Mutating a nanobody against a bacterial STAS/SEC14 domain-containing protein

A helical glutamate, with a histidine on one side and a phenylalanine on the other, was the landmark of this site on the target, a bacterial STAS/SEC14 domain-containing protein. All three CDR loops of the starting nanobody reached it.

Target sequence: MTIHKLSFGEITILKPNLAEVIIGSHIEMDLQMVSEYHEFLLTHLDHPFNLLINKIHQYSYTFEAQQHLGTLPQINSMAVVAYNSVTENSTNSLIAIPRAMPWNIQLFKERKTALDWLESIAL

Starting nanobody: QVQLQESGGGLVQAGGSLRLSCTYSGQISRIYGIGWFRQAPGKERETVATIRRLYGITQYADAVKGRFTISRDNAKDTVYLEMNSLKPEDTAVYYCASMRFRGSRIEYTNWGQGTQVTVSS

Computed backbone of the complex, before any changes:
Amino acid sequence: MTIHKLSFGEITILKPNLAEVIIGSHIEMDLQMVSEYHEFLLTHLDHPFNLLINKIHQYSYTFEAQQHLGTLPQINSMAVVAYNSVTENSTNSLIAIPRAMPWNIQLFKERKTALDWLESIAL
Amino acid sequence: QVQLQESGGGLVQAGGSLRLSCTYSGQISRIYGIGWFRQAPGKERETVATIRRLYGITQYADAVKGRFTISRDNAKDTVYLEMNSLKPEDTAVYYCASMRFRGSRIEYTNWGQGTQVTVSS
């Protein structure tokens, strides 16, 4: 498995249709970084695909980034691993933003249970 | 593979305007963005402007800010470069190129043949 280092953090291709995303510490995701992130996913994964969003680090989003993040129709499901209540709360705020297409997204406290959930989903 | 073709170059007087077109085809789902570049005689090729496929993100070289505008028409698979207030130093062969990921790097991997822009004083 190859770790891909990008401007905002790193992505690991776990399976042809599954990637793990780790955003870097104190990164402020802006629209440029979201564009890079989404284009990377579209280029390197079979469609549709699932995401494991592993929130090891604290990071933030610009308002514009929040509006576009995770809006690719090729994303099937997202599992978010949140290791503390601050990260959980910020993730819930992001989920609460009204969107034309609702996310199939779930929070987990452990990486293993998040992966198990994603692998149980038929694509 | 992506194929790109430029058009719209020509001879124009200083202060004039031109619109260049870059039409692309082939495996366009893998395009990260399109860039316009130029190369004057005896100089290295330089970036003029770029536009990303997602969210309309554009970037411009300082020398052309406020004078040039890059835009995209997805229905026609075409990227435009509107060049206004042209100067003799804008004289160059203009190329469009596609950007794509190669691993984790963004590279310009496919180039057009170029179109000549000549600005007379």

Every structure and binding effect here was computed, and none was measured. Each step mutated the incumbent, meaning the best design so far, so mutated residues are always the binder's. Numbering runs sequentially along each chain and follows no antibody scheme.

1. The first step put methionine in place of Tyr55 and lysine in place of Phe101. Tyr55, in CDR2, had hydrogen-bonded to target His38 and lain against Leu31, Val34, Ser35 and His68, while Phe101, in CDR3, had covered target Glu39, Phe40 and His44. The variant was predicted to bind far less readily and was dropped. No reliable pose emerged. Losing aromatic packing was a plausible cause, though neither mutation was tested alone.

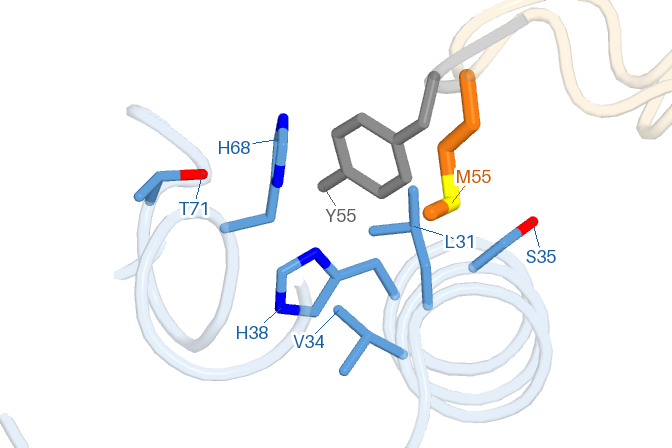
Methionine (orange) in place of Tyr55 (gray), overlaid on the earlier pose, with target residues including Leu31, His38 and His68 in blue. These views use one predicted model apiece and draw its polar contacts as dashes; the text counts only contacts that most of the models share.

2. Next came proline in place of Ser29 in CDR1 and lysine in place of Arg53 in CDR2. The serine had no lasting target contact, and the arginine had formed a salt bridge with target Glu39. Predicted affinity increased, making this the incumbent. Pro29 made no lasting contact either and Lys53 only grazed Glu39, but binder Arg30 took over the salt bridge and leaned on target Leu42. Binder Gln59 also gained a hydrogen bond to target Gln32. The glutamate may have been better served by its new partner.

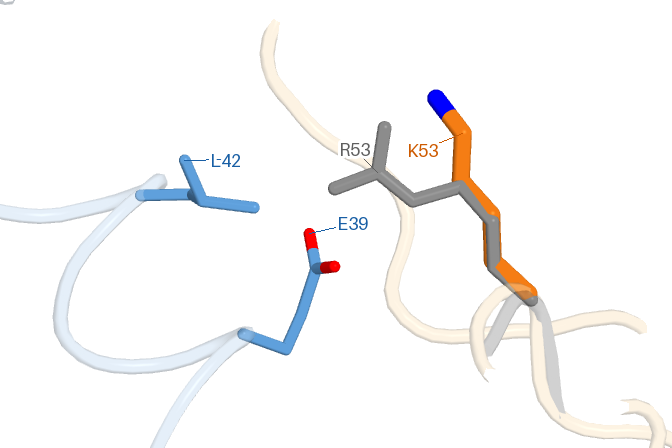
Lysine in place of Arg53, with target Glu39 and Leu42.

3. Threonine went in place of Gln59 in CDR2, and asparagine in place of Phe101. The glutamine had bonded to target Gln32, and the ring had rested on target Glu36, Glu39, Phe40 and His44. Relative to the incumbent, the pair greatly reduced modelled binding. There was no trustworthy pose to inspect, but a small polar amide was probably a poor substitute for a broad ring.

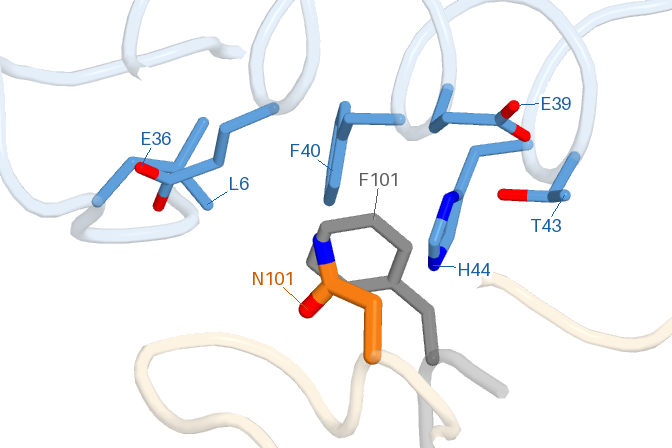
Asparagine in place of Phe101, near target Glu36, Glu39, Phe40 and His44.

4. This step tried phenylalanine in place of Tyr55, the hydrogen-bond partner of target His38, with histidine in place of Phe101, the neighbor of target Phe40 and His44. The nanobody was predicted to bind much less readily, and it could not be placed with confidence. Keeping rings at both positions was apparently not enough. The missing hydroxyl, the smaller and more polar histidine, or both could have been responsible.

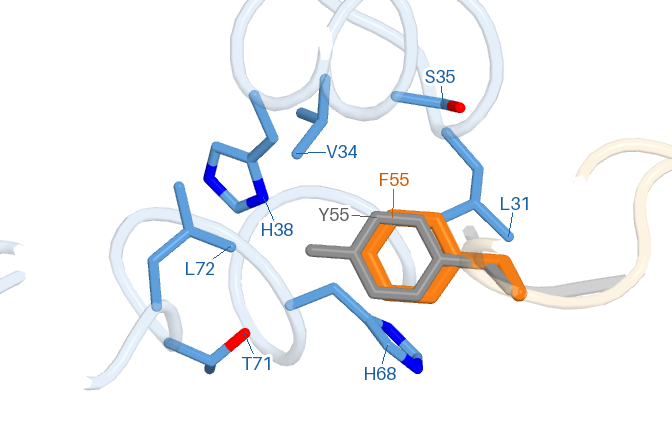
Phenylalanine in place of Tyr55, near target Leu31, His38 and His68.

5. Glutamine went in place of Ile57, a CDR2 residue that had touched target Leu31. Expected affinity decreased, so isoleucine stayed. The glutamine contacted target Leu31 and Gln32 and added hydrogen bonds to the Leu31 backbone and Ser35. Those bonds may not have repaid the cost of stripping water from an amide.

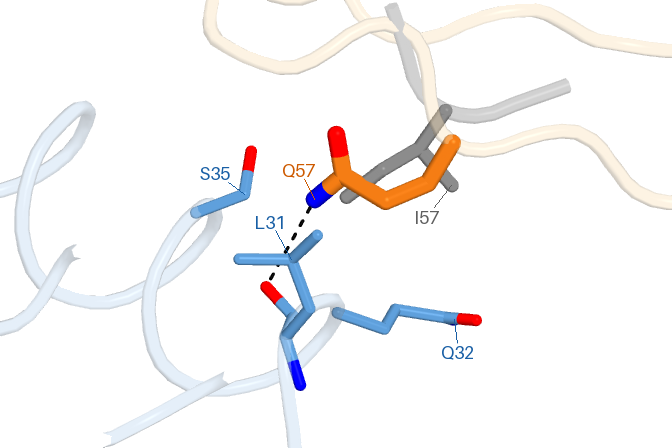
Glutamine in place of Ile57, with target Leu31, Gln32 and Ser35.

6. Arginine returned in place of Lys53, which had only brushed target Glu39. The reversion reduced computed binding, and lysine was retained. Arg53 recovered its salt bridge, while binder Arg30 lost both its own bridge and its contact with target Leu42. Binder Ser104 traded packing for a hydrogen bond at target His4. With Pro29 held constant, this isolated a benefit of lysine and suggested that the two arginines competed for Glu39.

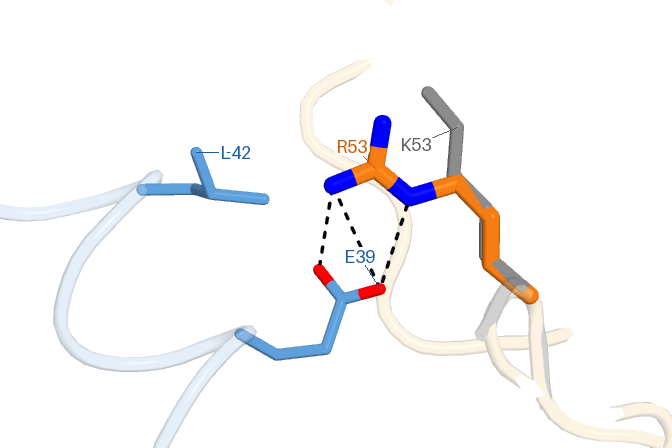
Arginine in place of Lys53, with target Glu39 and Leu42.

7. Leucine went in place of both Tyr55 and Gln59, which had hydrogen-bonded to target His38 and Gln32, respectively. The variant was predicted to bind far less readily than the incumbent. No dependable complex emerged. Leucine could supply neither hydrogen bond and lacked the reach of tyrosine, which may explain the loss.

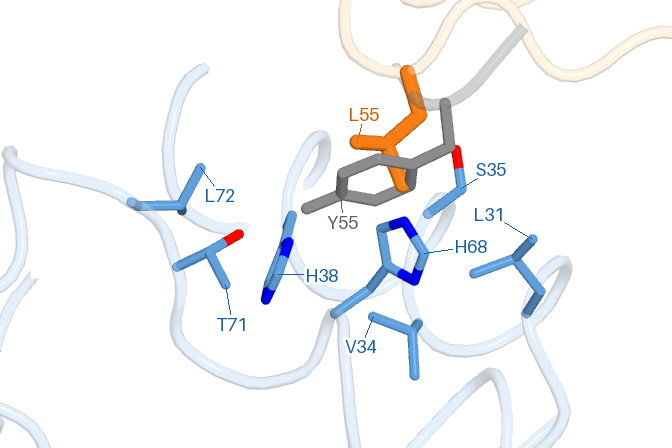
Leucine in place of Tyr55, near target Val34, His38 and His68.

8. The mutations here were isoleucine in place of Arg30 in CDR1 and threonine in place of Arg52 in CDR2. Arg30 had paired with target Glu39 and touched Leu42 and Thr43, while Arg52 had lain against target Gln32. Predicted affinity fell sharply, and the pose became uncertain. Removing the salt bridge was a reasonable suspect, but the two effects could not be separated.

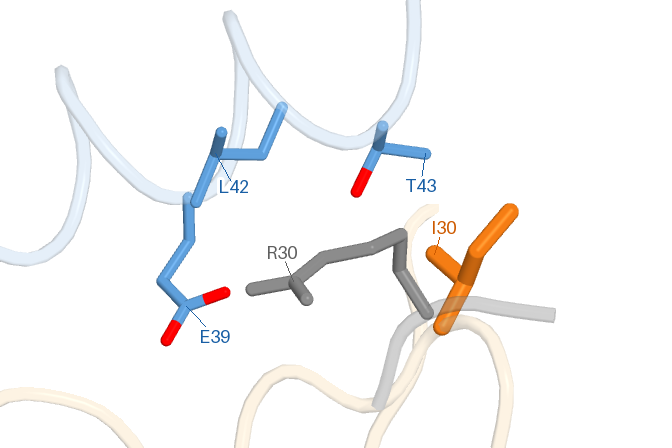
Isoleucine in place of Arg30, with target Glu39, Leu42 and Thr43.

9. Leucine was tried in place of Gly103, whose backbone had hydrogen-bonded to target His44 from CDR3. This alone greatly reduced modelled binding and left no credible pose. The loop may have needed a backbone shape that favors glycine, or there may have been no room for a bulky side chain.

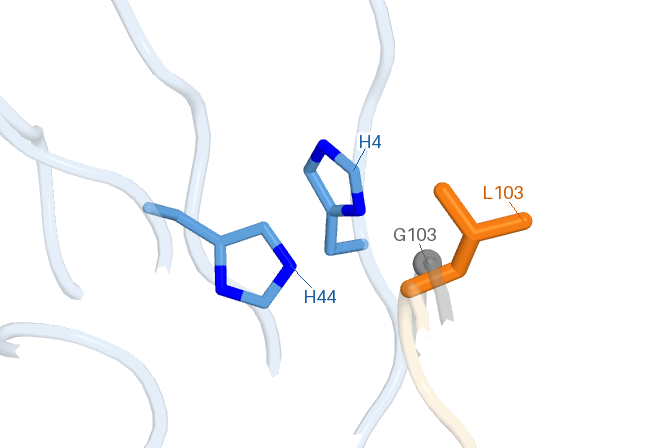
Leucine in place of Gly103, with target His4 and His44.

10. Serine went in place of Gln59, the hydrogen-bond partner of target Gln32. The nanobody was predicted to bind about as before, and the incumbent stayed. Serine made no persistent contact, so that bond seemed to be worth little. This pointed toward the aromatic replacements as the trouble in steps 3 and 7, although those steps had put different residues at position 59.

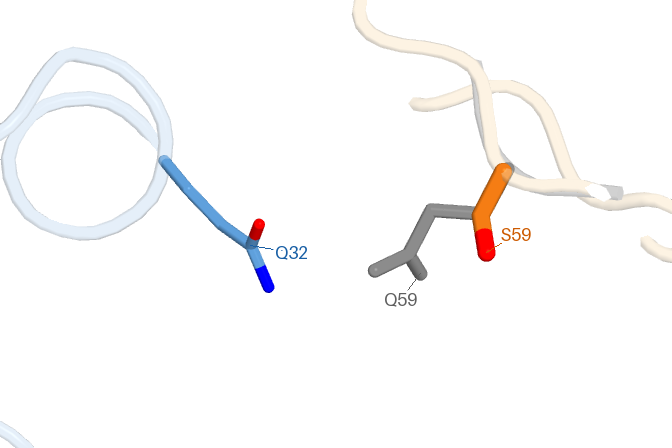
Serine in place of Gln59, with target Gln32.

11. This step combined tyrosine in place of Arg30 with valine in place of Phe101. Both old residues had touched target Glu39, the arginine through a salt bridge and the ring as part of a patch with Glu36, Phe40 and His44. Expected affinity dropped steeply, with no convincing pose. The lost charge, the smaller hydrophobic surface or both might have accounted for it.

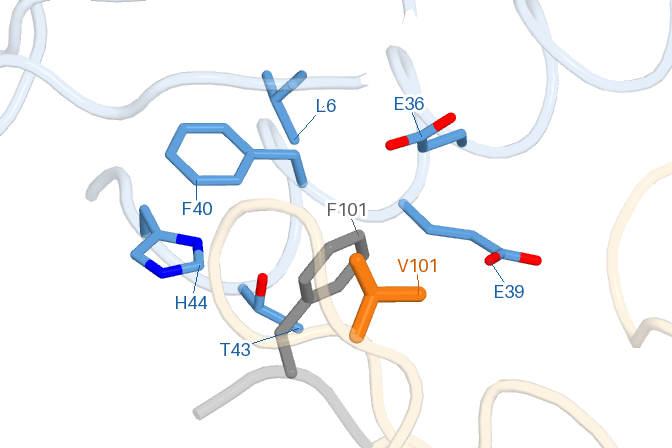
Valine in place of Phe101, near target Glu39, Phe40 and His44.

12. Isoleucine went in place of Arg52, which had rested against target Gln32. The mutation improved predicted binding and was carried forward. Ile52 kept that contact, and elsewhere binder Tyr32 gained a hydrogen bond to target Ser35, binder Phe101 reached target Leu6, and binder Ser104 bonded to target His4. A compact hydrophobic side chain probably let the surrounding loops settle more closely than the long, charged arginine had.

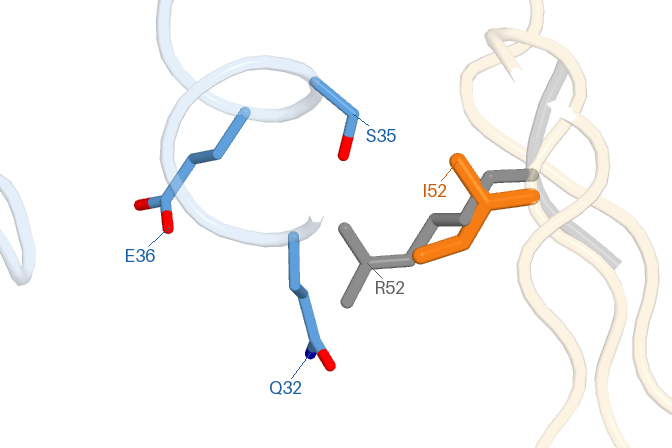
Isoleucine in place of Arg52, with target Gln32, Ser35 and Glu36.

13. Threonine went in place of Leu54, a CDR2 residue that had lain across target Ser35, His38 and Glu39. The variant was predicted to bind much less readily. Thr54 still touched Ser35 and hydrogen-bonded to Glu39, but no longer reached His38. On the binder, Lys53 formed a salt bridge to that glutamate, Arg30 stopped packing against it, and Tyr32 lost its bond to target Ser35. New polar contacts apparently could not replace leucine's fit along the helix.

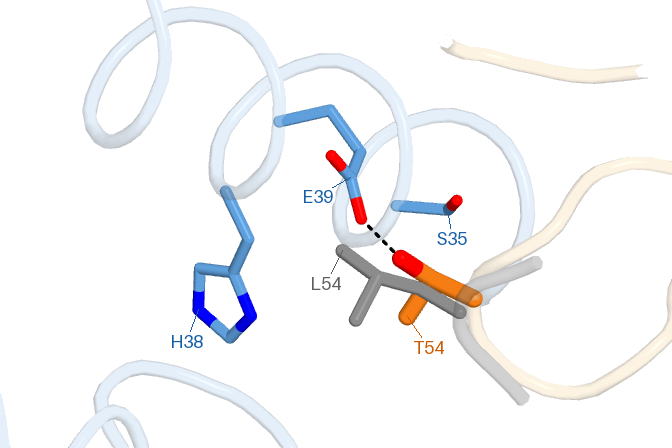
Threonine in place of Leu54, with target Ser35, His38 and Glu39.

14. Methionine was tried in place of Ile57, which by then touched target Leu31 and Gln32. Computed affinity decreased. Methionine kept both contacts, but binder Tyr32 lost its bond to target Ser35, and binder Ile52 came away from target Gln32. Taken with the glutamine result, this suggested that isoleucine's short, branched shape mattered, and that hydrophobicity alone was insufficient.

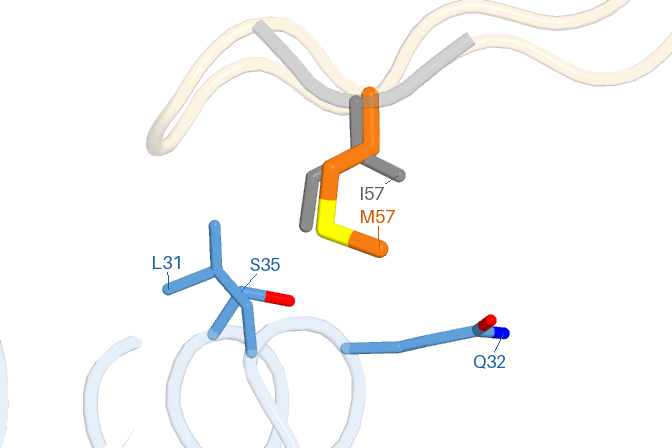
Methionine in place of Ile57, with target Leu31, Gln32 and Ser35.

15. Phenylalanine went in place of Tyr32 in CDR1, which had hydrogen-bonded to target Ser35 and lain along Ser35, Glu36 and Glu39. The mutation greatly reduced predicted binding. The new ring held no stable target contact, and binder Arg30 lost its packing against target Glu39. Since only a hydroxyl had been removed, that group probably anchored the whole ring.

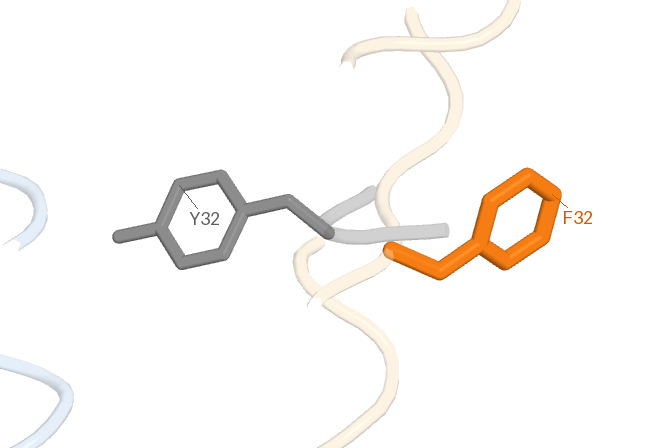
Phenylalanine in place of Tyr32, with the old binder overlaid on the new pose and no target residue near enough to draw.

16. This step put serine in place of Pro29, which had no lasting target contact, and glycine in place of Ile52, which had touched target Gln32. Expected affinity fell a long way. Gly52 lost that contact, and Ser29 only skimmed target Leu42. Binder Arg30 let go of target Glu39 and Leu42, while binder Lys53 and the Leu54 backbone engaged the glutamate. Both mutations could have loosened their loops, so neither could be singled out.

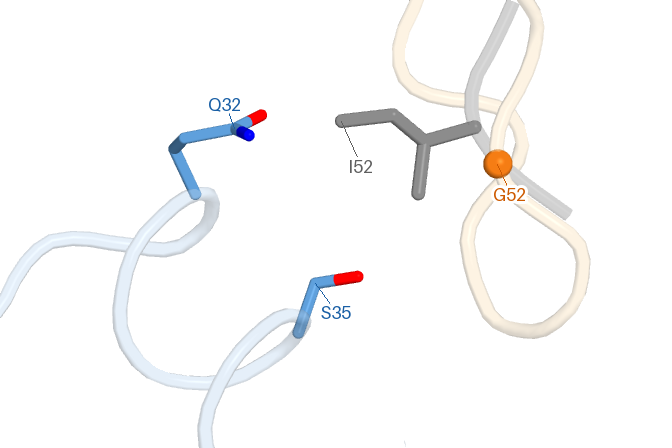
Glycine in place of Ile52, with target Gln32 and Ser35.

17. Leucine went in place of Ile106, a CDR3 residue that had sat against target Glu36. The mutation improved modelled binding, and the variant became the incumbent. Leucine touched the same residue, so the contacts did not explain the gain.

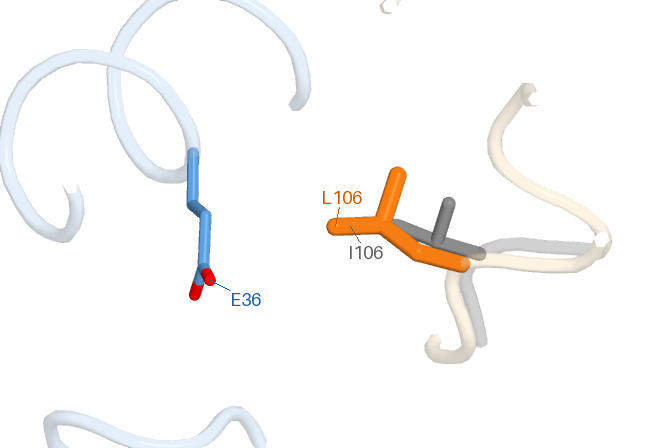
Leucine in place of Ile106, with target Glu36.

The best design overall came from step 17 and was predicted to bind far better than the start, with a confidently modelled interface. It carried proline in place of Ser29, isoleucine in place of Arg52, lysine in place of Arg53 and leucine in place of Ile106.

Final nanobody: QVQLQESGGGLVQAGGSLRLSCTYSGQIPRIYGIGWFRQAPGKERETVATIIKLYGITQYADAVKGRFTISRDNAKDTVYLEMNSLKPEDTAVYYCASMRFRGSRLEYTNWGQGTQVTVSS

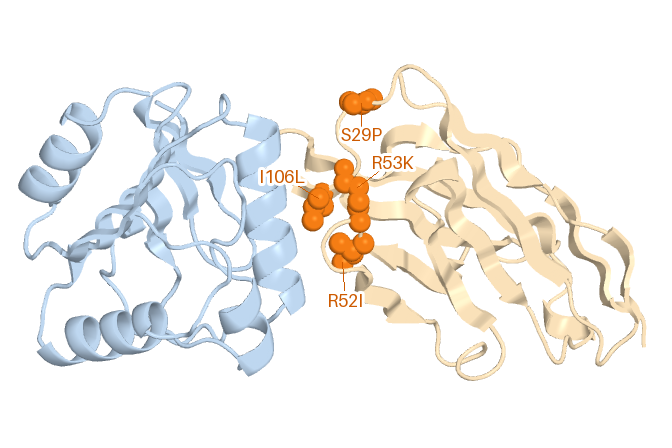
The final complex, with the target pale blue, the binder pale orange and the side chains that differ from the start as orange spheres.

For this target, the predictions favored close packing along the helix bearing Glu39, secured by a few well-placed polar groups. On the binder, that meant arginine at 30 to pair with the glutamate, lysine at 53 to leave that pairing undisturbed, and tyrosine at 32 with its hydroxyl on target Ser35. Branched hydrophobic side chains did best at 52 and 57 (isoleucine) and at 54 and 106 (leucine), and glycine was preferred at 103, beside target His44. The predictions also favored keeping Tyr55 against target His38 and Phe101 against target Phe40, although these, like Arg30 and Pro29, were only ever changed alongside another residue. Position 59 tolerated serine.

The changes to avoid, by the same predictions, were a competing arginine at 53, removal of the Tyr32 hydroxyl, bulk at 103, a long flexible side chain at 57, and trading hydrophobic fit at 54 or 57 for extra hydrogen bonds.